Target, a GatB/YqeY domain-containing protein from Lentilactobacillus: MSINEQLNSDLKASMKAKDKIKLGVIRGLKSQITNAKVDNNNEDLTDEQVGQIVLKEIKQIKESIAEFKKGNRDDLVADQEEKLKLTEVYAPAQMSEEEVSKVVSETISEVGAESMADFGKVMGAIMPKVKGQADGSVINKLVKEHLQS

Starting design, an 85-residue minibinder: DDDREFYRLVFQIYDLFNELVELFEIFAEDGGDEEDFEELEEVLEELLRYLERLQRFLERRGYSLEVIFEEEGERYGLYIIIRRQ

Computed backbone of the complex, before any changes:
Amino acid sequence: MSINEQLNSDLKASMKAKDKIKLGVIRGLKSQITNAKVDNNNEDLTDEQVGQIVLKEIKQIKESIAEFKKGNRDDLVADQEEKLKLTEVYAPAQMSEEEVSKVVSETISEVGAESMADFGKVMGAIMPKVKGQADGSVINKLVKEHLQS
Amino acid sequence: DDDREFYRLVFQIYDLFNELVELFEIFAEDGGDEEDFEELEEVLEELLRYLERLQRFLERRGYSLEVIFEEEGERYGLYIIIRRQ
């Protein structure tokens, strides 16, 4: 079942259950998907593309949580944490740091990378392998660690 | 640009229409309560806001908008007709 299919099914169920918070999450994601469809020449998005939208929303919610913590607004933090939990249901599976590290090591060997001079070569080779499944900052850190060791 | 705004409005209108149809089905099944009616009002108001935005978008460009709501049996249709003025 695609993320879009799950969103549509959960929309109907949430309306019947009168779950306003979950309805809001689903509507927000669907709105972002619609906007992205327009930018994709009005063509339907792949499930991978929809997954990227969900991950972007999760990142934005986490950033909002950090801001509200700085402002001592624990009430707003609680609201955002609930929103985060509901949004994460639609996230594609993410690779662990250990899984990413393994792919990084294998990629470095495949392209014959030896130093930071090869960083761009490694990144160009690794991104297709981990697209949508790993945080770019985690990948960046692990590549640097492997090339500098 | 103009094409992106046009399609954004149209896709959002049909998304809201589909939500409206789901609410009609809930009313038909359960009779609806005050919360269901409030939700219906909110969805309808938002749909009308988007239709007004589309109408203004088209009028600025020399086009008129006609919207036809159709019920056929248990199915609902929303048709958007665009004509050069």

The site was a mostly helical, lysine-rich face of the target. At one end, target Leu11, Met15 and Leu23 lay among the positive charges of Lys12, Lys16, Lys18, Lys20 and Arg27. The other end ran from target Lys30 through Ser31, Thr34, Asn35, Lys37, Val38 and Asp39 to Asn42 in a loop. The binder laid its first helix along this face, with the following loop and second helix near target Lys18 and Arg27.

All structures and effects on binding here were computed by a predictive model, not measured. Each trial was built on and compared with the best design so far, the incumbent.

Trial 1 made two edits in the first helix, Arg8Asn/Ile26Met. The arginine had hydrogen-bonded to target Asn35, and the isoleucine had rested against target Met15 and Lys16. Computed binding went down, and the starting design stayed. The variant could not be placed on the target with confidence, and neither edit could be blamed individually.

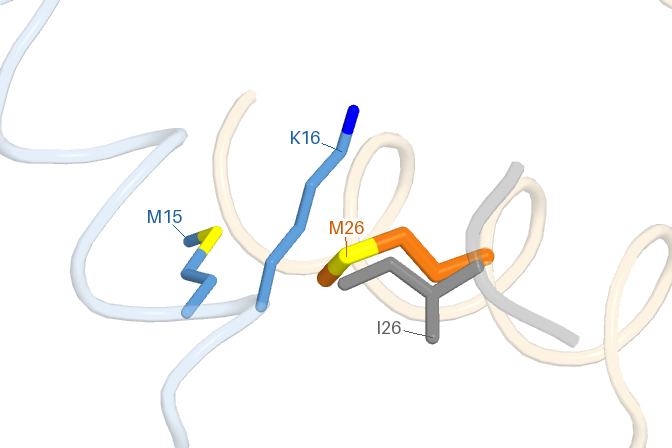
Ile26Met beside target Met15 and Lys16, with the old side chain in gray, the new one in orange and target residues in blue. Only one of the repeated predictions is pictured each time, with dashes for its possible hydrogen bonds; some don't hold up in repeat predictions, and the text doesn't count them.

Trial 2, Asp15Asn, removed the charge from a first-helix residue that hydrogen-bonded to target Thr34. It was predicted to be tolerated, but was not kept. Asparagine made the same bond, suggesting that a neutral polar group could do this job.

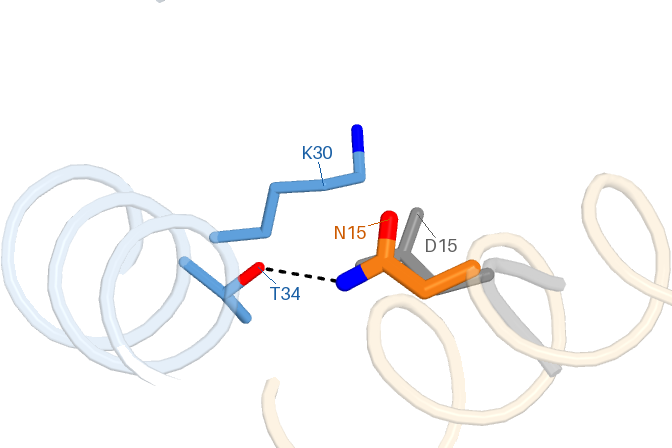
Asp15Asn with target Lys30 and Thr34.

In trial 3, Phe11Ile replaced a first-helix ring that lay against target Thr34, Lys37, Val38 and Asn42. The edit was expected to hurt and was dropped. No reliable pose emerged, though a shorter, branched side chain may have been unable to cover the same surface.

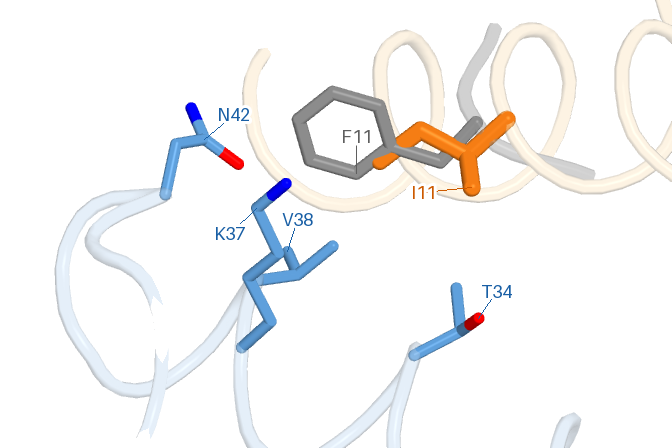
Phe11Ile with target Thr34, Lys37, Val38 and Asn42.

Trial 4 was Tyr7Ile/Arg8Glu, at first-helix neighbors that had touched target Asn42 and hydrogen-bonded to target Asn35, respectively. Computed binding held about level, so the incumbent remained. Neither new residue made steady contact, and the binder sat differently on the target. The result therefore did not show that the old residues were dispensable in the original arrangement.

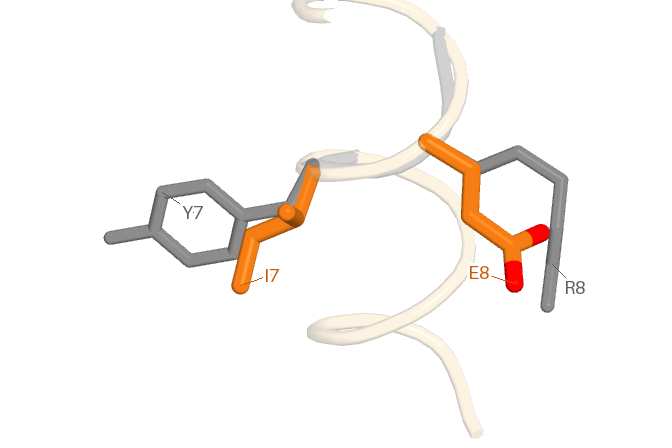
Tyr7Ile/Arg8Glu, with the old binder laid onto the new pose and no target residue near enough to draw.

Trial 5, Gln12Phe, changed a first-helix residue that only grazed target Ser31 and Thr34. It was predicted to be advantageous, and the variant became the incumbent. The ring packed against target Ser31, Thr34 and Asn35, while binder Phe11 gave up its contact with Thr34. Even polar residues offer carbon surface, and a broad ring probably covered it better than a flexible glutamine.

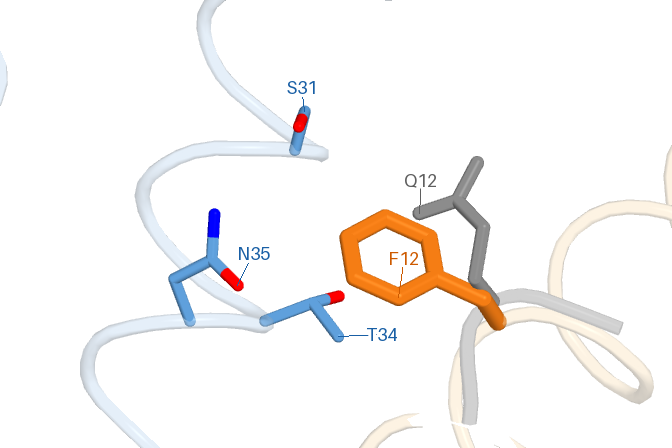
Gln12Phe with target Ser31, Thr34 and Asn35.

Trial 6 used Glu25Ser to shorten a first-helix residue that formed a salt bridge with target Lys12. Predicted binding hardly moved, and the edit was left behind. Serine hydrogen-bonded to the same lysine, which also exchanged its bridge to binder Glu22 for one to Glu29. The nearby acids seemed able to cover for one another.

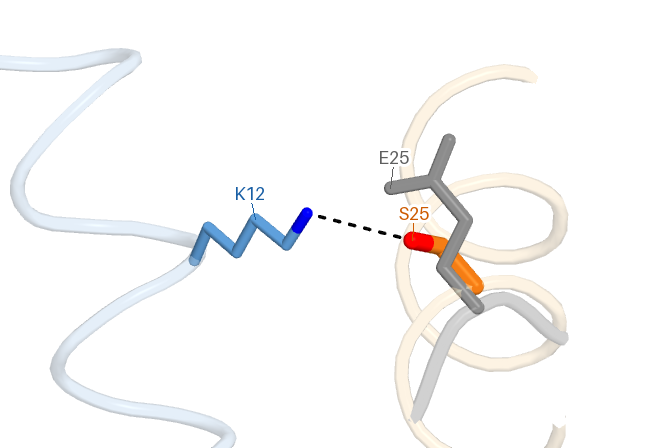
Glu25Ser with target Lys12.

Trial 7 was Glu19Gln. This first-helix glutamate had lain against target Leu11, Met15 and Arg27 and formed a salt bridge with the arginine. The result was a predicted loss, so glutamate stayed. Glutamine still touched Leu11, but lost Met15 and held Arg27 only by a hydrogen bond. Binder Asp15 also switched from target Thr34 to a bridge with Lys30. Since the two side chains are similar in size, the missing charge was the likely cause.

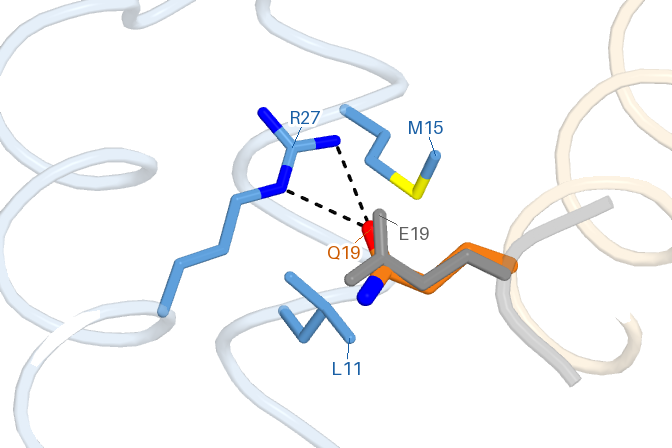
Glu19Gln with target Leu11, Met15 and Arg27.

In trial 8, Glu39Arg reversed the charge of a second-helix residue that also paired with target Arg27. Computed binding fell sharply, and the edit was discarded. There was no trustworthy pose to inspect, but repulsion from target Arg27 and the nearby lysines was a plausible reason.

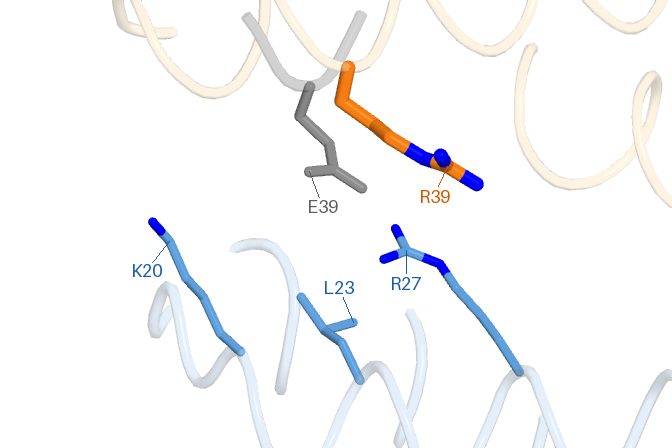
Glu39Arg with target Lys20, Leu23 and Arg27.

Trial 9, Phe11Arg, replaced the ring that now contacted target Lys37, Val38 and Asn42. It was predicted to be damaging and was not adopted. Arginine touched target Thr34 and hydrogen-bonded to the side chain and backbone of Asn42, while binder Arg8 gained a bridge to target Asp39. Those additions apparently could not offset losing the Val38 packing and placing a positive charge beside Lys37.

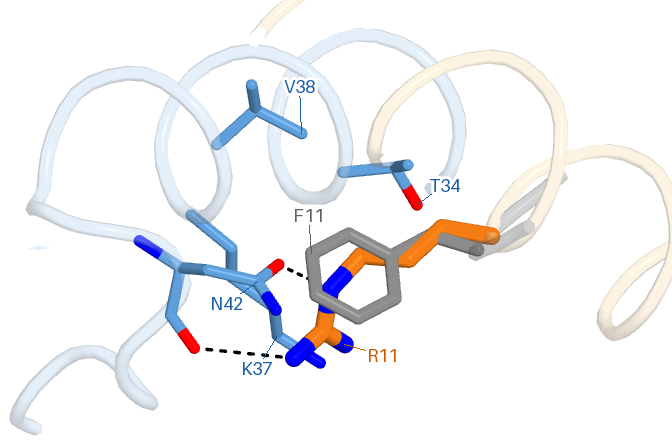
Phe11Arg with target Thr34, Lys37, Val38 and Asn42.

Trial 10 combined Leu23Ile/Val43Ile. The first-helix leucine had leaned on target Met15, and the second-helix valine had just reached target Arg27. Computed binding went up, and both edits were carried forward. Binder Ile23 only brushed Met15, and Ile43 lightly touched Met15 and Arg27, while target Lys12 traded its bridge from binder Glu22 to Glu29. These contacts did not explain the gain, and neither edit was tested alone.

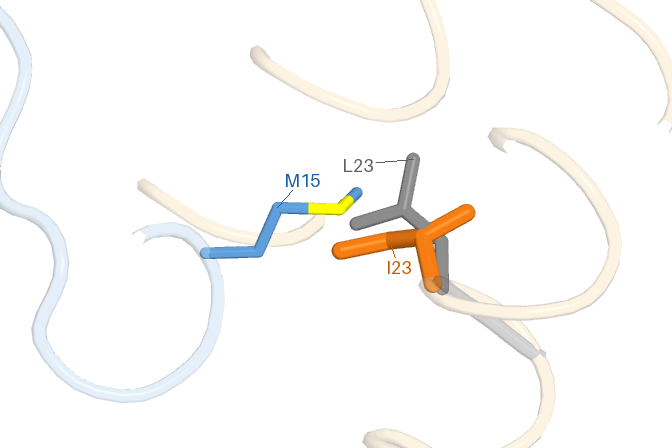
Leu23Ile with target Met15.

Trial 11, Glu72Arg, reversed a charge on the binder's first strand, where there was no steady target contact. The prediction was essentially unchanged, and the incumbent stood. Arginine found no lasting partner either, as suited a position outside the interface, although a bridge between binder Asp30 and target Lys16 disappeared.

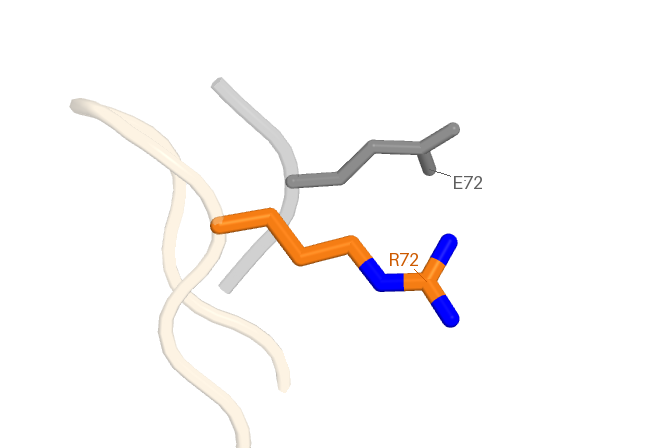
Glu72Arg, with no target residue close enough to draw.

Trial 12 was Phe11His/Asp33Gln. The ring had covered target Lys37, Val38 and Asn42, and the loop aspartate had paired with target Lys18. A large predicted loss ruled the pair out. Histidine touched target Thr34 and hydrogen-bonded to Asn42, while glutamine met Lys18 without a salt bridge. Binder Arg8 and Glu22 gained contacts, but Glu29 and Asp30 lost their bridges to target Lys12 and Lys16. Poorer packing, lost charge pairing or both could have been responsible.

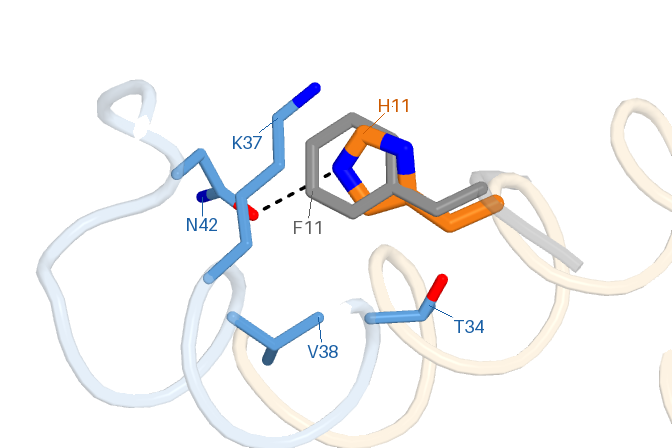
Phe11His with target Thr34, Lys37, Val38 and Asn42.

In trial 13, Glu19Arg/Asp30Leu replaced two first-helix acids. The glutamate had touched target Leu11 and bridged to Arg27, and the aspartate had bridged to target Lys16. Together the edits were expected to hurt badly, and neither was kept. The pose was uncertain. Removing two negative charges and adding a positive one probably suited this basic surface poorly, though each edit's share was unknown.

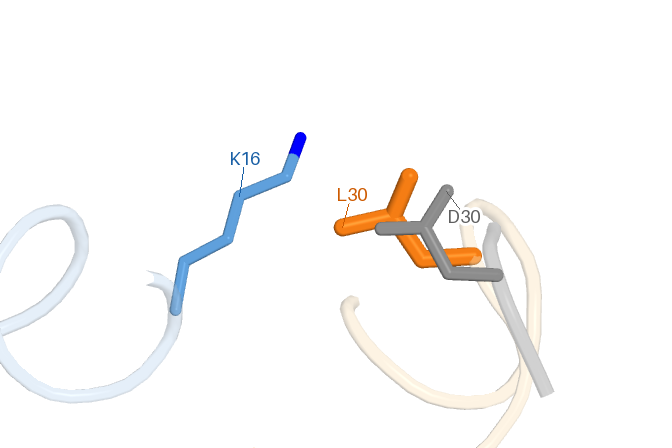
Asp30Leu with target Lys16, the variant laid onto the earlier design's pose.

Trial 14 made Arg8Asn alone, at the residue hydrogen-bonded to target Asn35. It was predicted to be strongly damaging, so arginine remained. Asparagine still bonded to Asn35, leaving the loss unexplained by the contacts. Arginine's reach or its charge near target Asp39 may have mattered in this pose.

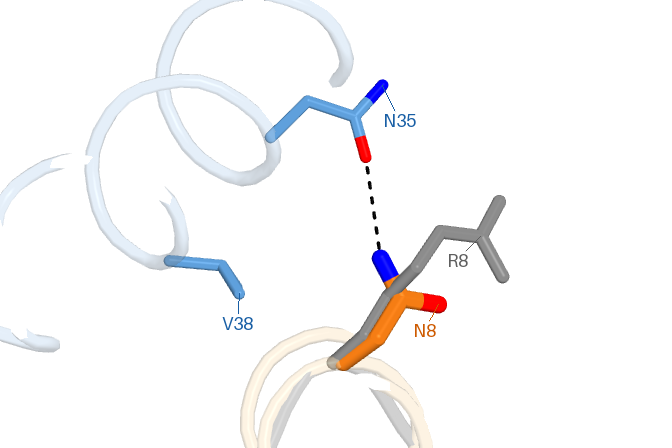
Arg8Asn with target Asn35 and Val38.

Trial 15, Phe11Tyr/Glu19Asp, added a hydroxyl to the ring on target Lys37, Val38 and Asn42 and shortened the acid on target Leu11 and Arg27. Computed binding dropped steeply, and both edits were rejected. Tyrosine packed against target Thr34, Lys37 and Val38 and hydrogen-bonded to Asn42. Aspartate kept the Arg27 bridge but lost the packing, and binder Glu29 and Asp30 lost their bridges. The fit may have been sensitive to small changes in shape at either position.

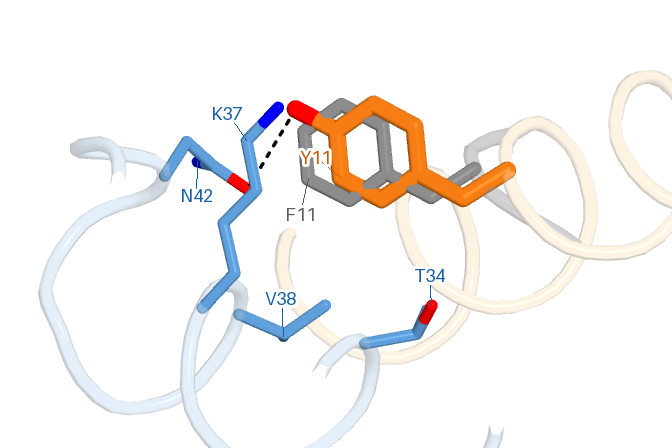
Phe11Tyr with target Thr34, Lys37, Val38 and Asn42.

With Arg8Tyr, trial 16 put a ring in place of the hydrogen-bond partner of target Asn35. The predicted loss was large, and the incumbent stayed. Tyrosine lay against Asn35 without that bond, and binder Phe12 lost its own contact there. The rings may have competed for space, and tyrosine, like asparagine, lacked arginine's charge.

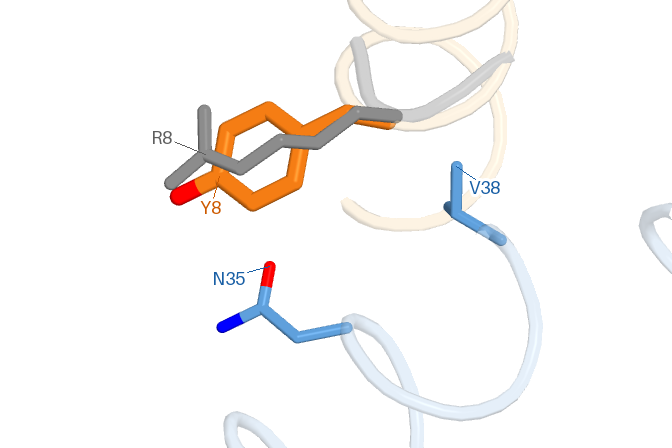
Arg8Tyr with target Asn35 and Val38.

Trial 17, Glu39Ile, made the second-helix partner of target Arg27 hydrophobic. The edit was predicted to be tolerated but was not carried forward. Isoleucine packed against target Leu23, while binder Glu38 and Glu46 picked up bridges to target Lys20 and Arg27. Binder Glu19, Glu29 and Asp30 gave up contacts. The new packing and substitute acids probably compensated, in a way that an added positive charge had not allowed.

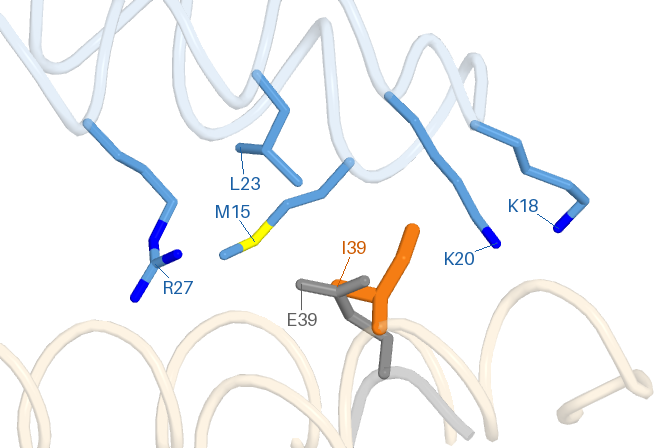
Glu39Ile with target Met15, Lys18, Lys20, Leu23 and Arg27.

Trial 18 was Phe11Gln/Asp33His, changing the ring against target Lys37, Val38 and Asn42 and the loop acid paired with target Lys18. The combination was predicted to be severely damaging and was set aside. No dependable pose was found. Loss of the ring's packing, the salt bridge or both might have accounted for it.

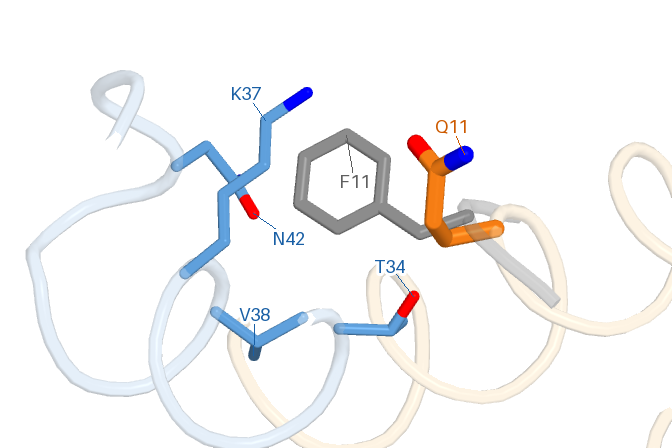
Phe11Gln with target Thr34, Lys37, Val38 and Asn42.

In trial 19, Glu22Val replaced a first-helix acid that rested on target Lys12 but no longer bridged to it. This was expected to help, and the edit was kept. Valine contacted both Lys12 and target Met15. A compact nonpolar group likely suited the methionine and the lysine's carbon chain, while binder Glu25 and Glu29 paired with the lysine's charge.

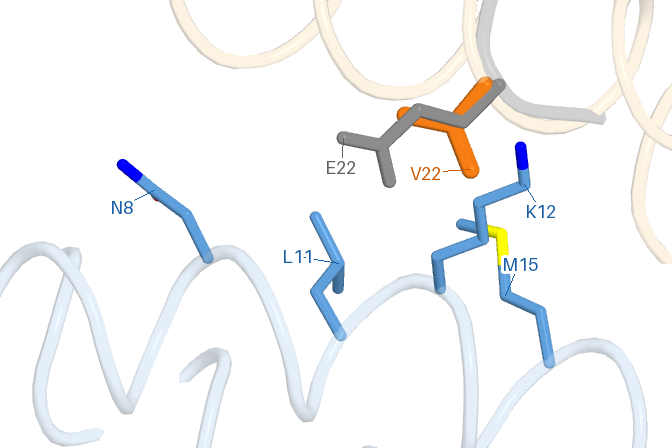
Glu22Val with target Asn8, Leu11, Lys12 and Met15.

The best design overall carried Gln12Phe/Glu22Val/Leu23Ile/Val43Ile. Its interface was confidently modelled, and its predicted binding was far better than that of the start.

Final sequence: DDDREFYRLVFFIYDLFNELVVIFEIFAEDGGDEEDFEELEEILEELLRYLERLQRFLERRGYSLEVIFEEEGERYGLYIIIRRQ

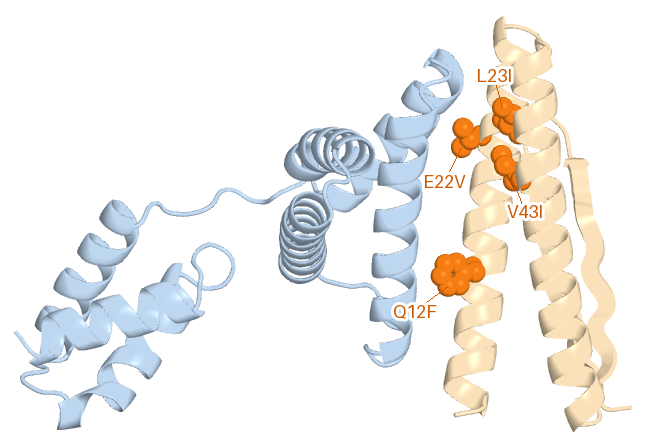
The final complex, with the target in pale blue, the binder in pale orange and side chains that differ from the start as orange spheres.

For this target, the predictions favored a first helix with nonpolar packing toward both ends. At one end, that meant binder Phe11 on target Lys37, Val38 and Asn42, and binder Phe12 on target Ser31, Thr34 and Asn35. Every variant replacing Phe11 fared worse, although only isoleucine and arginine were tested alone. Binder Arg8, facing target Asn35, was preferred over asparagine or tyrosine. At the other end, binder Val22 and Ile26 covered target Met15, with Ile23 and Ile43 supported only as a pair.

Around that packing, the predictions favored acids facing the target's positive charges. Binder Glu19 paired with target Arg27, binder Glu25, Glu29 and Asp30 with target Lys12 or Lys16, and binder Asp33 and Asp36 with target Lys18. Binder positions 15, 25 and 39 each tolerated a neutral replacement without predicted gain. The changes to avoid were neutralizing binder Glu19, giving up the Phe11 ring, and placing a positive side chain beside target Arg27 or Lys37.